Shaping a minibinder for the UPF0102 protein EDM75_01000

The target is the UPF0102 protein EDM75_01000, from the Bacteroidota/Chlorobiota group.

Target sequence: MGTLETGKLGERLAAGYLESKGFRILDRNWRESHGELDIVALDGTTLVFIEVKYRSDENFTDIQHAISHGKVRSLKKYAQKYMYKTDVFYEEIRFDFIGILPNSDGTHRIIHDPDYISWSS

Starting binder, 69 residues: MIKELKKEYKELSRKLQKIAKKKDPELAEEIIKTFVDFLTIYKKFKDNEEALKKLIEIVEKYIEEVEKQ

Computed backbone of the complex, before any changes:
Amino acid sequence: MGTLETGKLGERLAAGYLESKGFRILDRNWRESHGELDIVALDGTTLVFIEVKYRSDENFTDIQHAISHGKVRSLKKYAQKYMYKTDVFYEEIRFDFIGILPNSDGTHRIIHDPDYISWSS
Amino acid sequence: MIKELKKEYKELSRKLQKIAKKKDPELAEEIIKTFVDFLTIYKKFKDNEEALKKLIEIVEKYIEEVEKQ
């Protein structure tokens, strides 16, 4: 399965998982210039920006801690652009991470790390 | 009275979101950055009545200032 196909699969699995948890998906692959947000959703009245990674290795801890300062700054920038453009009312904002790991039997393990980035300035 | 203060903050937040959409892009960007700071403070202090009263005052003053621009 090619990189484009695994990226699309990972996003579909993440969206399905979020919907099963009661999230309302607002946008997928929201793009602005050279940056993008993977999934934007509502968890109640919280606007949630979700980063999705499809990984074949078993070490989820490395997945959760692999985010760089540059990536965090970029995510915050595009989240603010989304906040300006959206008509949806929200009371809070949050960044979540979802890791998708394939099992040998063709199923997938989904790991959801809510609120993994601090907004503190 | 925390429940009423939360309702008041929510109304101010809705107002600020609407104001940002009416302003020039540069001012709107600054308003959204400031709004993120307010949301961060709210998240941390929403169960503290005294802190919430102070936040509401700050947000009200900020709205008043940006509406003049």
């Amino acid at each position: 399965m090619g990189t484009l196909e695994t990226g699309k699969l990972g996003e579909r699995l993440a969206a399905g998982y979020l919907e099963s948890k009661g999230f309302r998906i607002l946008d997928r692959n929201w793009r602005e210039s050279h940056g993008e947000l993977d999934i934007v959703a509502l968890d109640g009245t919280t606007l949630v920006f979700i980063e999705v990674k499809y990984r074949s290795d078993e070490n989820f801890t490395d997945i959760q801690h692999a985010i760089s300062h540059g990536k965090v700054r970029s995510l915050k920038k595009y989240a603010q652009k989304y906040m300006y453009k959206t008509d949806v009312f929200y009371e809070e904002i949050r960044f979540d991470f979802i890791g998708i790991l394939p099992n040998s039997d063709g199923t997938h393990r989904i790991i959801h790390d809510p609120d993994y980035i601090s907004w503190s300035s | 009275m925390i429940k009423e203060l939360k309702k008041e903050y929510k109304e101010l937040s809705r107002k600020l979101q609407k104001i940002a959409k009416k302003k020039d892009p540069e001012l709107a960007e600054e308003i959204i950055k400031t709004f993120v700071d307010f949301l961060t403070i709210y998240k941390k202090f929403k169960d503290n009545e005294e802190a919430l009263k102070k936040l509401i005052e700050i947000v009200e003053k900020y709205i008043e200032e940006v509406e003049k621009q």

The target's site spans a helix bearing Q80, M83 and Y84, a loop from T86 to E91, a strand with E92 and I93, and nearby W119. The binder's first helix lies mainly along that loop, while its second faces the target's helix and strand. All structures and effects here come from comparing computed models, and none is measured. Each mutant carries replacements in the template, the best binder so far.

1. What does E29L do in the binder's second helix? Prediction: Affinity is expected to stay about the same, so the template is kept. The glutamate has no steady target contact, and leucine only grazes target Q80 and Y84, apparently too lightly to matter.

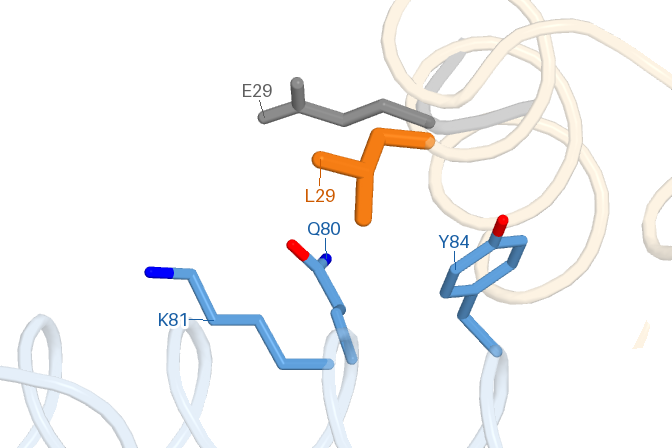
E29L near target Q80, K81 and Y84, with the old side chain gray, the new one orange and target residues blue. The close-ups each come from a single predicted structure, whose polar contacts are dashed; the text follows the consensus of the predictions, so the two can differ.

2. How does L39R, further along that helix, fare? Prediction: It is predicted to bind far worse and is dropped. Leucine rests against target I93, whereas the mutant cannot be placed reliably on the target. A charged group is probably costly to bury on this hydrophobic patch.

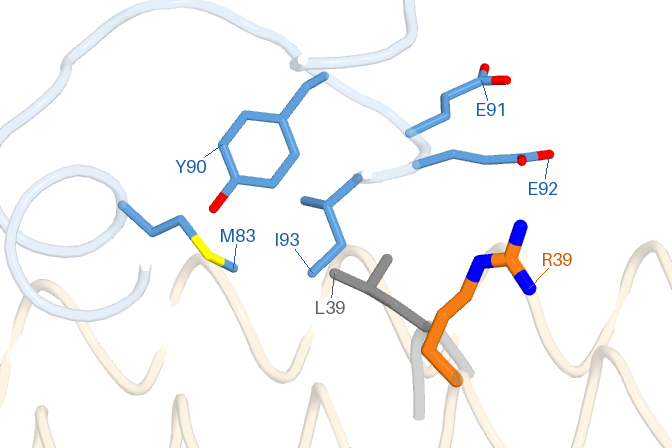
L39R beside target M83, Y90 and I93.

3. What happens with A28G and K43V, both in the second helix? Prediction: The modelled interface improves, and this mutant becomes the template. Glycine loosens position 28's contact with target Y84, and valine gives up a salt bridge to target D115. Meanwhile, the binder's K23 backbone gains a hydrogen bond to Y84, and binder E29 settles against that ring and pairs with target K81. Removing the methyl group may let Y84 sit differently, but neither replacement is tested alone.

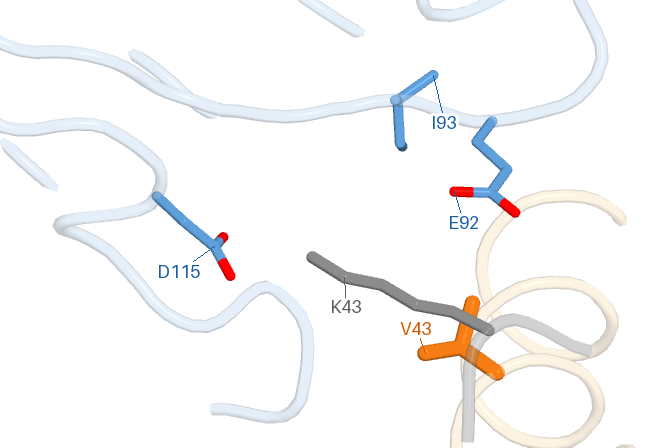
K43V with target E92, I93 and D115.

4. Does P25E, near the start of the second helix, matter? Prediction: The modelled interface holds level, and the template stays. Glutamate lies against target Y84 much as proline does. It also brings its negative charge near target E32, with no evident net cost.

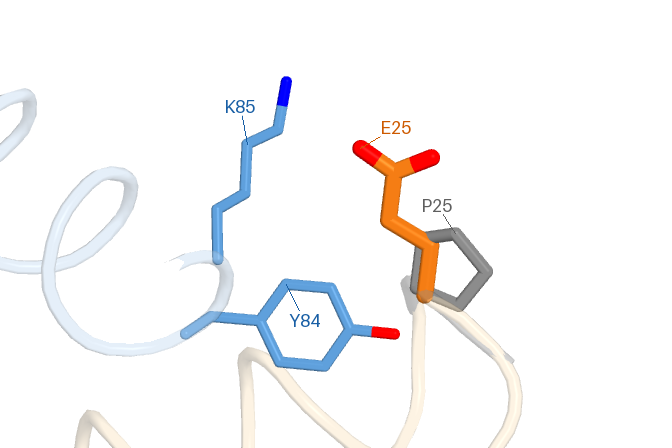
P25E next to target Y84 and K85.

5. What follows from Q17H in the first helix? Prediction: It is predicted to bind about equally well, so glutamine is retained. Glutamine lies against target Y90 and hydrogen-bonds to its backbone. Histidine keeps the packing and bonds to Y90 and the target's M83 backbone, suggesting that one polar arrangement can stand in for another.

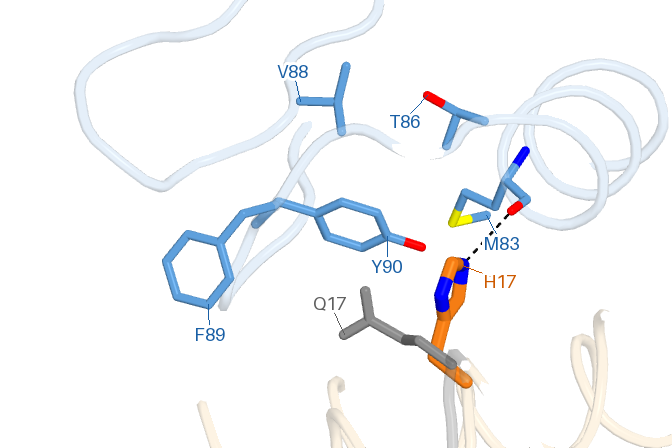
Q17H among target M83, F89 and Y90.

6. What do A20Y, E29V and I32M do together? Prediction: They are predicted to impair binding severely and are discarded. In the template, A20 brushes target Y84, E29 pairs with target K81, and I32 nestles among target Q80, M83 and Y84. The mutant has no dependable binding position. Crowding around Y84 or loss of the salt bridge could contribute.

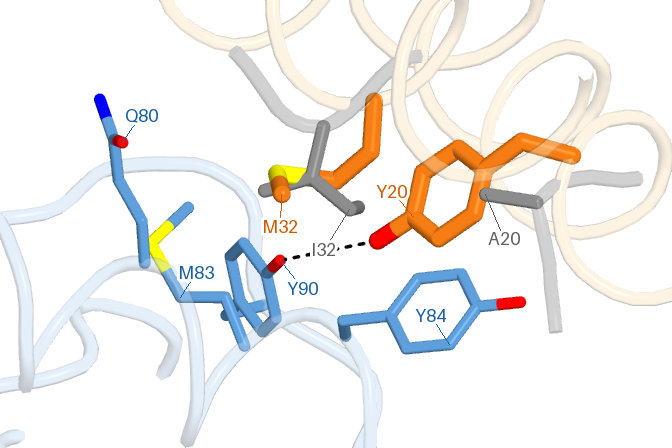
I32M and A20Y around target Q80, M83 and Y84.

7. How does the binder respond to L39M? Prediction: Modelled affinity rises, making this the new template. Leucine's contact is with target I93, while methionine also reaches target M83, Y90 and E92. Its longer, flexible side chain seems to fit this surface while staying nonpolar, unlike arginine.

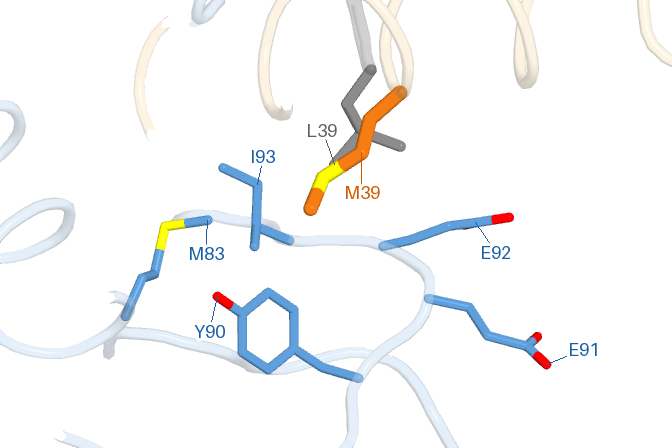
L39M with target M83, Y90, E92 and I93.

8. What comes of pairing P25V with E29Q? Prediction: The pair is expected to reduce affinity and is not kept. Both positions still lean on target Y84, but neutral glutamine cannot form the salt bridge to target K81. That loss is a plausible cause, although valine's share is unknown.

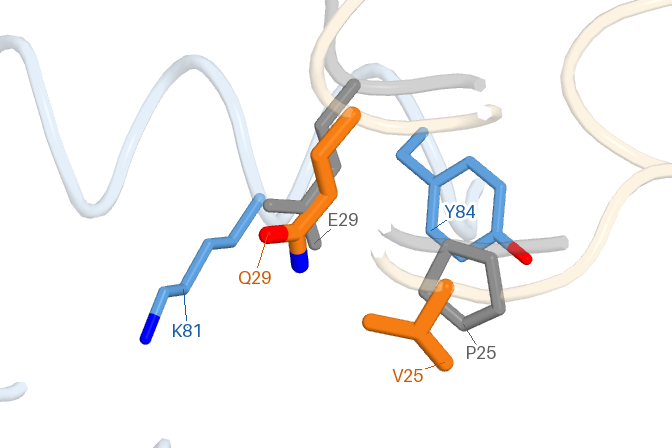
E29Q and P25V beside target K81 and Y84.

9. What is the effect of Q17S, K21R and K33D? Prediction: The modelled interface deteriorates sharply, and the template stands. The original Q17 and K21 hydrogen-bond to the target backbone at Y90 and K85 respectively, K21 pairs with target D87, and K33 touches target Q80. Serine may be too short to replace glutamine, but the mutant's placement is too uncertain to separate the causes.

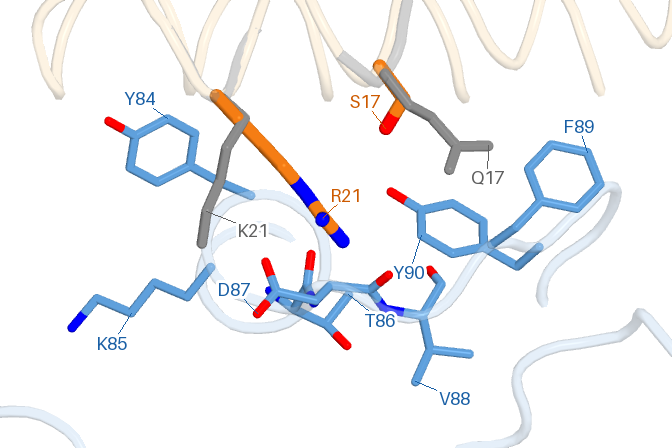
K21R and Q17S laid onto the template's pose, near target K85, D87, F89 and Y90.

10. How do Q17Y and E29G fare? Prediction: Predicted affinity falls steeply, so neither is adopted. The binder shifts, and tyrosine bonds to the target backbone at D87 instead of Y90, while still touching target F89. Glycine loses the contacts with target K81 and Y84, and binder K21 loses its hold on target K85 and D87. The cost appears to be spread over both binder helices.

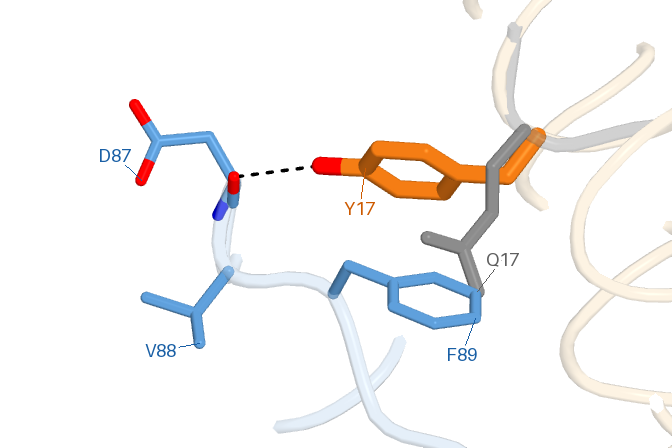
Q17Y near target D87, V88 and F89, with the old binder laid onto the new pose.

11. What about K10Y, Q17D and P25I? Prediction: This mutant is predicted to bind much worse and is set aside. The binder docks differently. Position 10, in the first helix, leaves its salt bridge with target E91 for target Q80, K81 and Y84. Aspartate meets target R73 instead of the loop, and isoleucine finds no steady partner. Losing two polar anchors on the loop may explain the move.

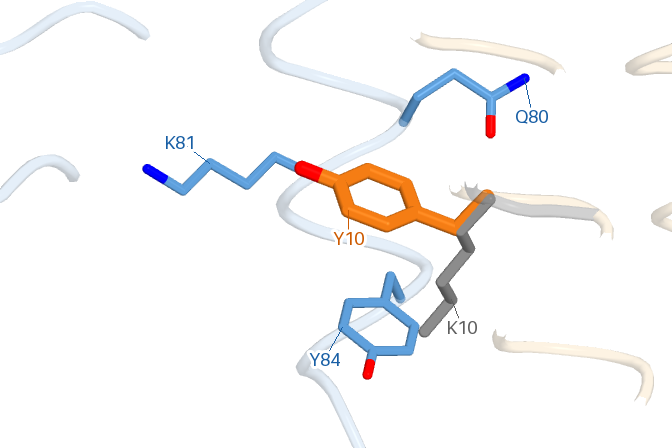
K10Y near target Q80, K81 and Y84, with the old binder laid onto the new pose.

12. What results from A20I, P25E and E29L? Prediction: The trio is expected to enhance affinity, and the mutant becomes the template. Isoleucine presses against target Y84, which alanine only brushes. Leucine covers target Q80 and K81, while binder E25 takes over the K81 salt bridge and adds a backbone hydrogen bond to Y84, despite remaining near target E32. P25E and E29L are each neutral on earlier templates, so the gain may come from A20I, from cooperation, or from both.

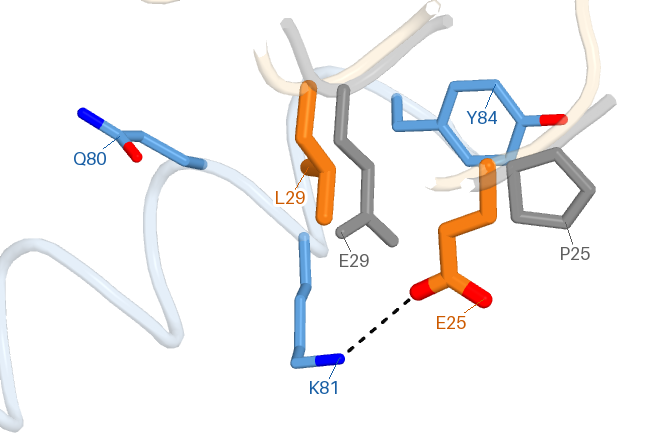
E29L and P25E with target Q80, K81 and Y84.

13. Do S13A, M39L and V43S alter the picture? Prediction: Modelled affinity hardly moves, and the template is unchanged. Alanine, in the first helix, skims target F89. Leucine keeps target Y90 and I93 but trades E92 for E91, while serine hydrogen-bonds to E92 in place of valine's packing. Binder Y42 also comes against E91 and E92, perhaps balancing the exchange.

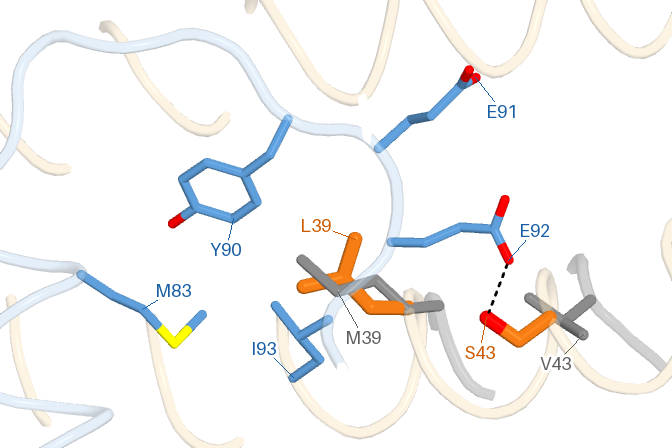
M39L and V43S beside target Y90, E91, E92 and I93.

14. What happens when Q17M joins L29S? Prediction: They are predicted to impair binding greatly and are rejected. Methionine preserves the packing with target F89 and Y90 but loses the hydrogen bond to Y90's backbone. Serine gives up most of leucine's contact with target Q80 and K81. Either loss could matter.

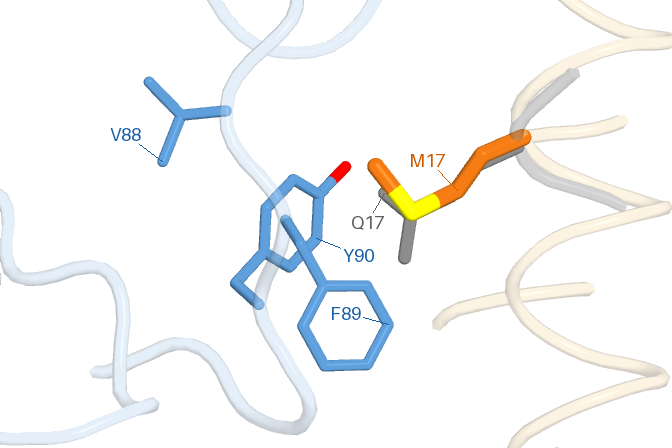
Q17M alongside target V88, F89 and Y90.

15. How do K33S, F35Y and V43S affect the second helix's fit? Prediction: The modelled interface is about as good as before, so the template remains. Tyrosine keeps phenylalanine's contact with target Y90 and adds a hydrogen bond to its backbone. Position 43 lets go of target E92, and position 33 still only grazes target Q80. The gain and loss may cancel, or both may be small.

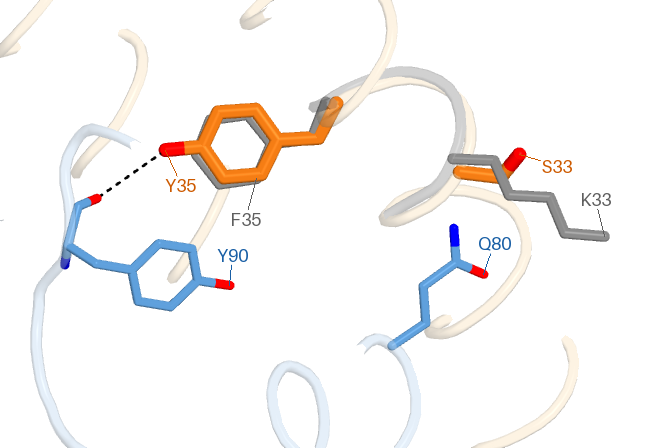
F35Y and K33S with target Q80 and Y90.

16. What do M39L and V43S do by themselves? Prediction: Affinity is expected to be much the same, and neither is carried forward. Leucine holds target Y90 and I93 but loses E92, which instead gains a hydrogen bond from binder S43, packing from binder Y42 and a salt bridge from binder K46. These may offset the advantage methionine shows in mutant 7.

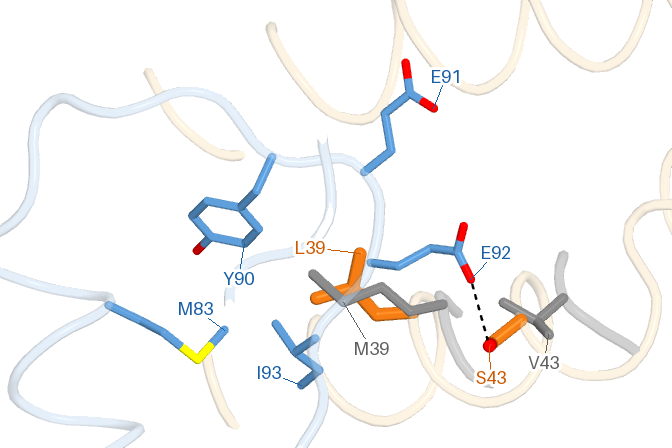
M39L and V43S near target Y90, E92 and I93.

17. What is the outcome of K10R, K33D and V36A? Prediction: Predicted affinity falls, and the template is retained. Arginine keeps the salt bridge to target E91 and reaches target F89, while aspartate hydrogen-bonds to target Q80. Alanine still touches target W119 but loses valine's contact with target I93. The lost hydrophobic packing may outweigh the additions, though no replacement is isolated.

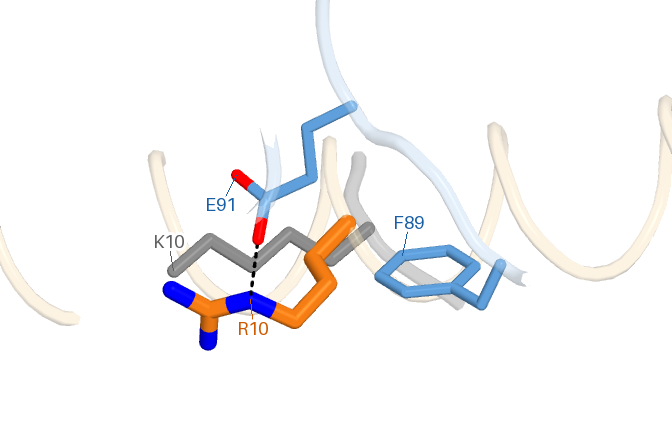
K10R beside target F89 and E91.

The best design overall is mutant 12, which carries A20I, P25E, A28G, E29L, L39M and K43V. It is predicted to bind far better than the starting binder, and its interface is modelled with confidence.

Final sequence: MIKELKKEYKELSRKLQKIIKKKDEELGLEIIKTFVDFMTIYVKFKDNEEALKKLIEIVEKYIEEVEKQ

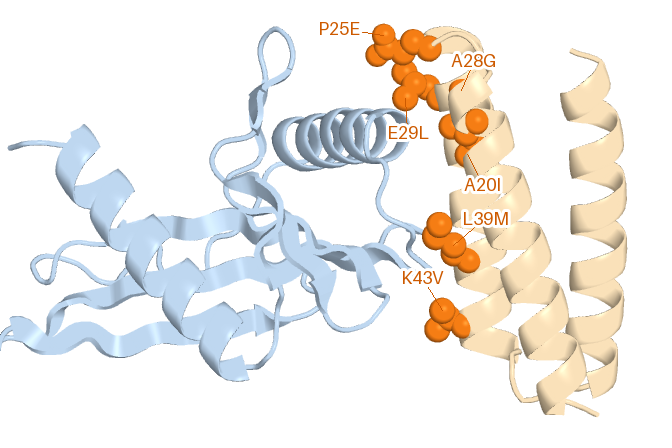
The final complex, with the target pale blue, the binder pale orange and side chains that differ from the start as orange spheres.

What does this target want from a binder? Along its loop, the predictions favor polar anchors from the first helix: positive charges at binder positions 10 and 21 for target E91 and D87, with binder R14 against target F89. Position 17 suits glutamine or histidine, both able to touch and hydrogen-bond with target Y90.

Around the target's helix, the predictions favor hydrophobic binder residues I20, L29 and I32 covering target Q80, K81, M83 and Y84, with binder G28 alongside and a glutamate at position 25 or 29 to pair with K81. Toward the strand, they favor an aromatic ring at binder position 35 against target Y90, valine at 36 against target I93 and W119, and methionine at 39, or leucine there when position 43 is serine.

The clearest thing to avoid in these models is arginine at binder position 39. Combined replacements also argue, less directly, against serine, aspartate, tyrosine or methionine at 17, alanine at 36, tyrosine at 20 together with methionine at 32, and leaving target K81 without an acidic partner.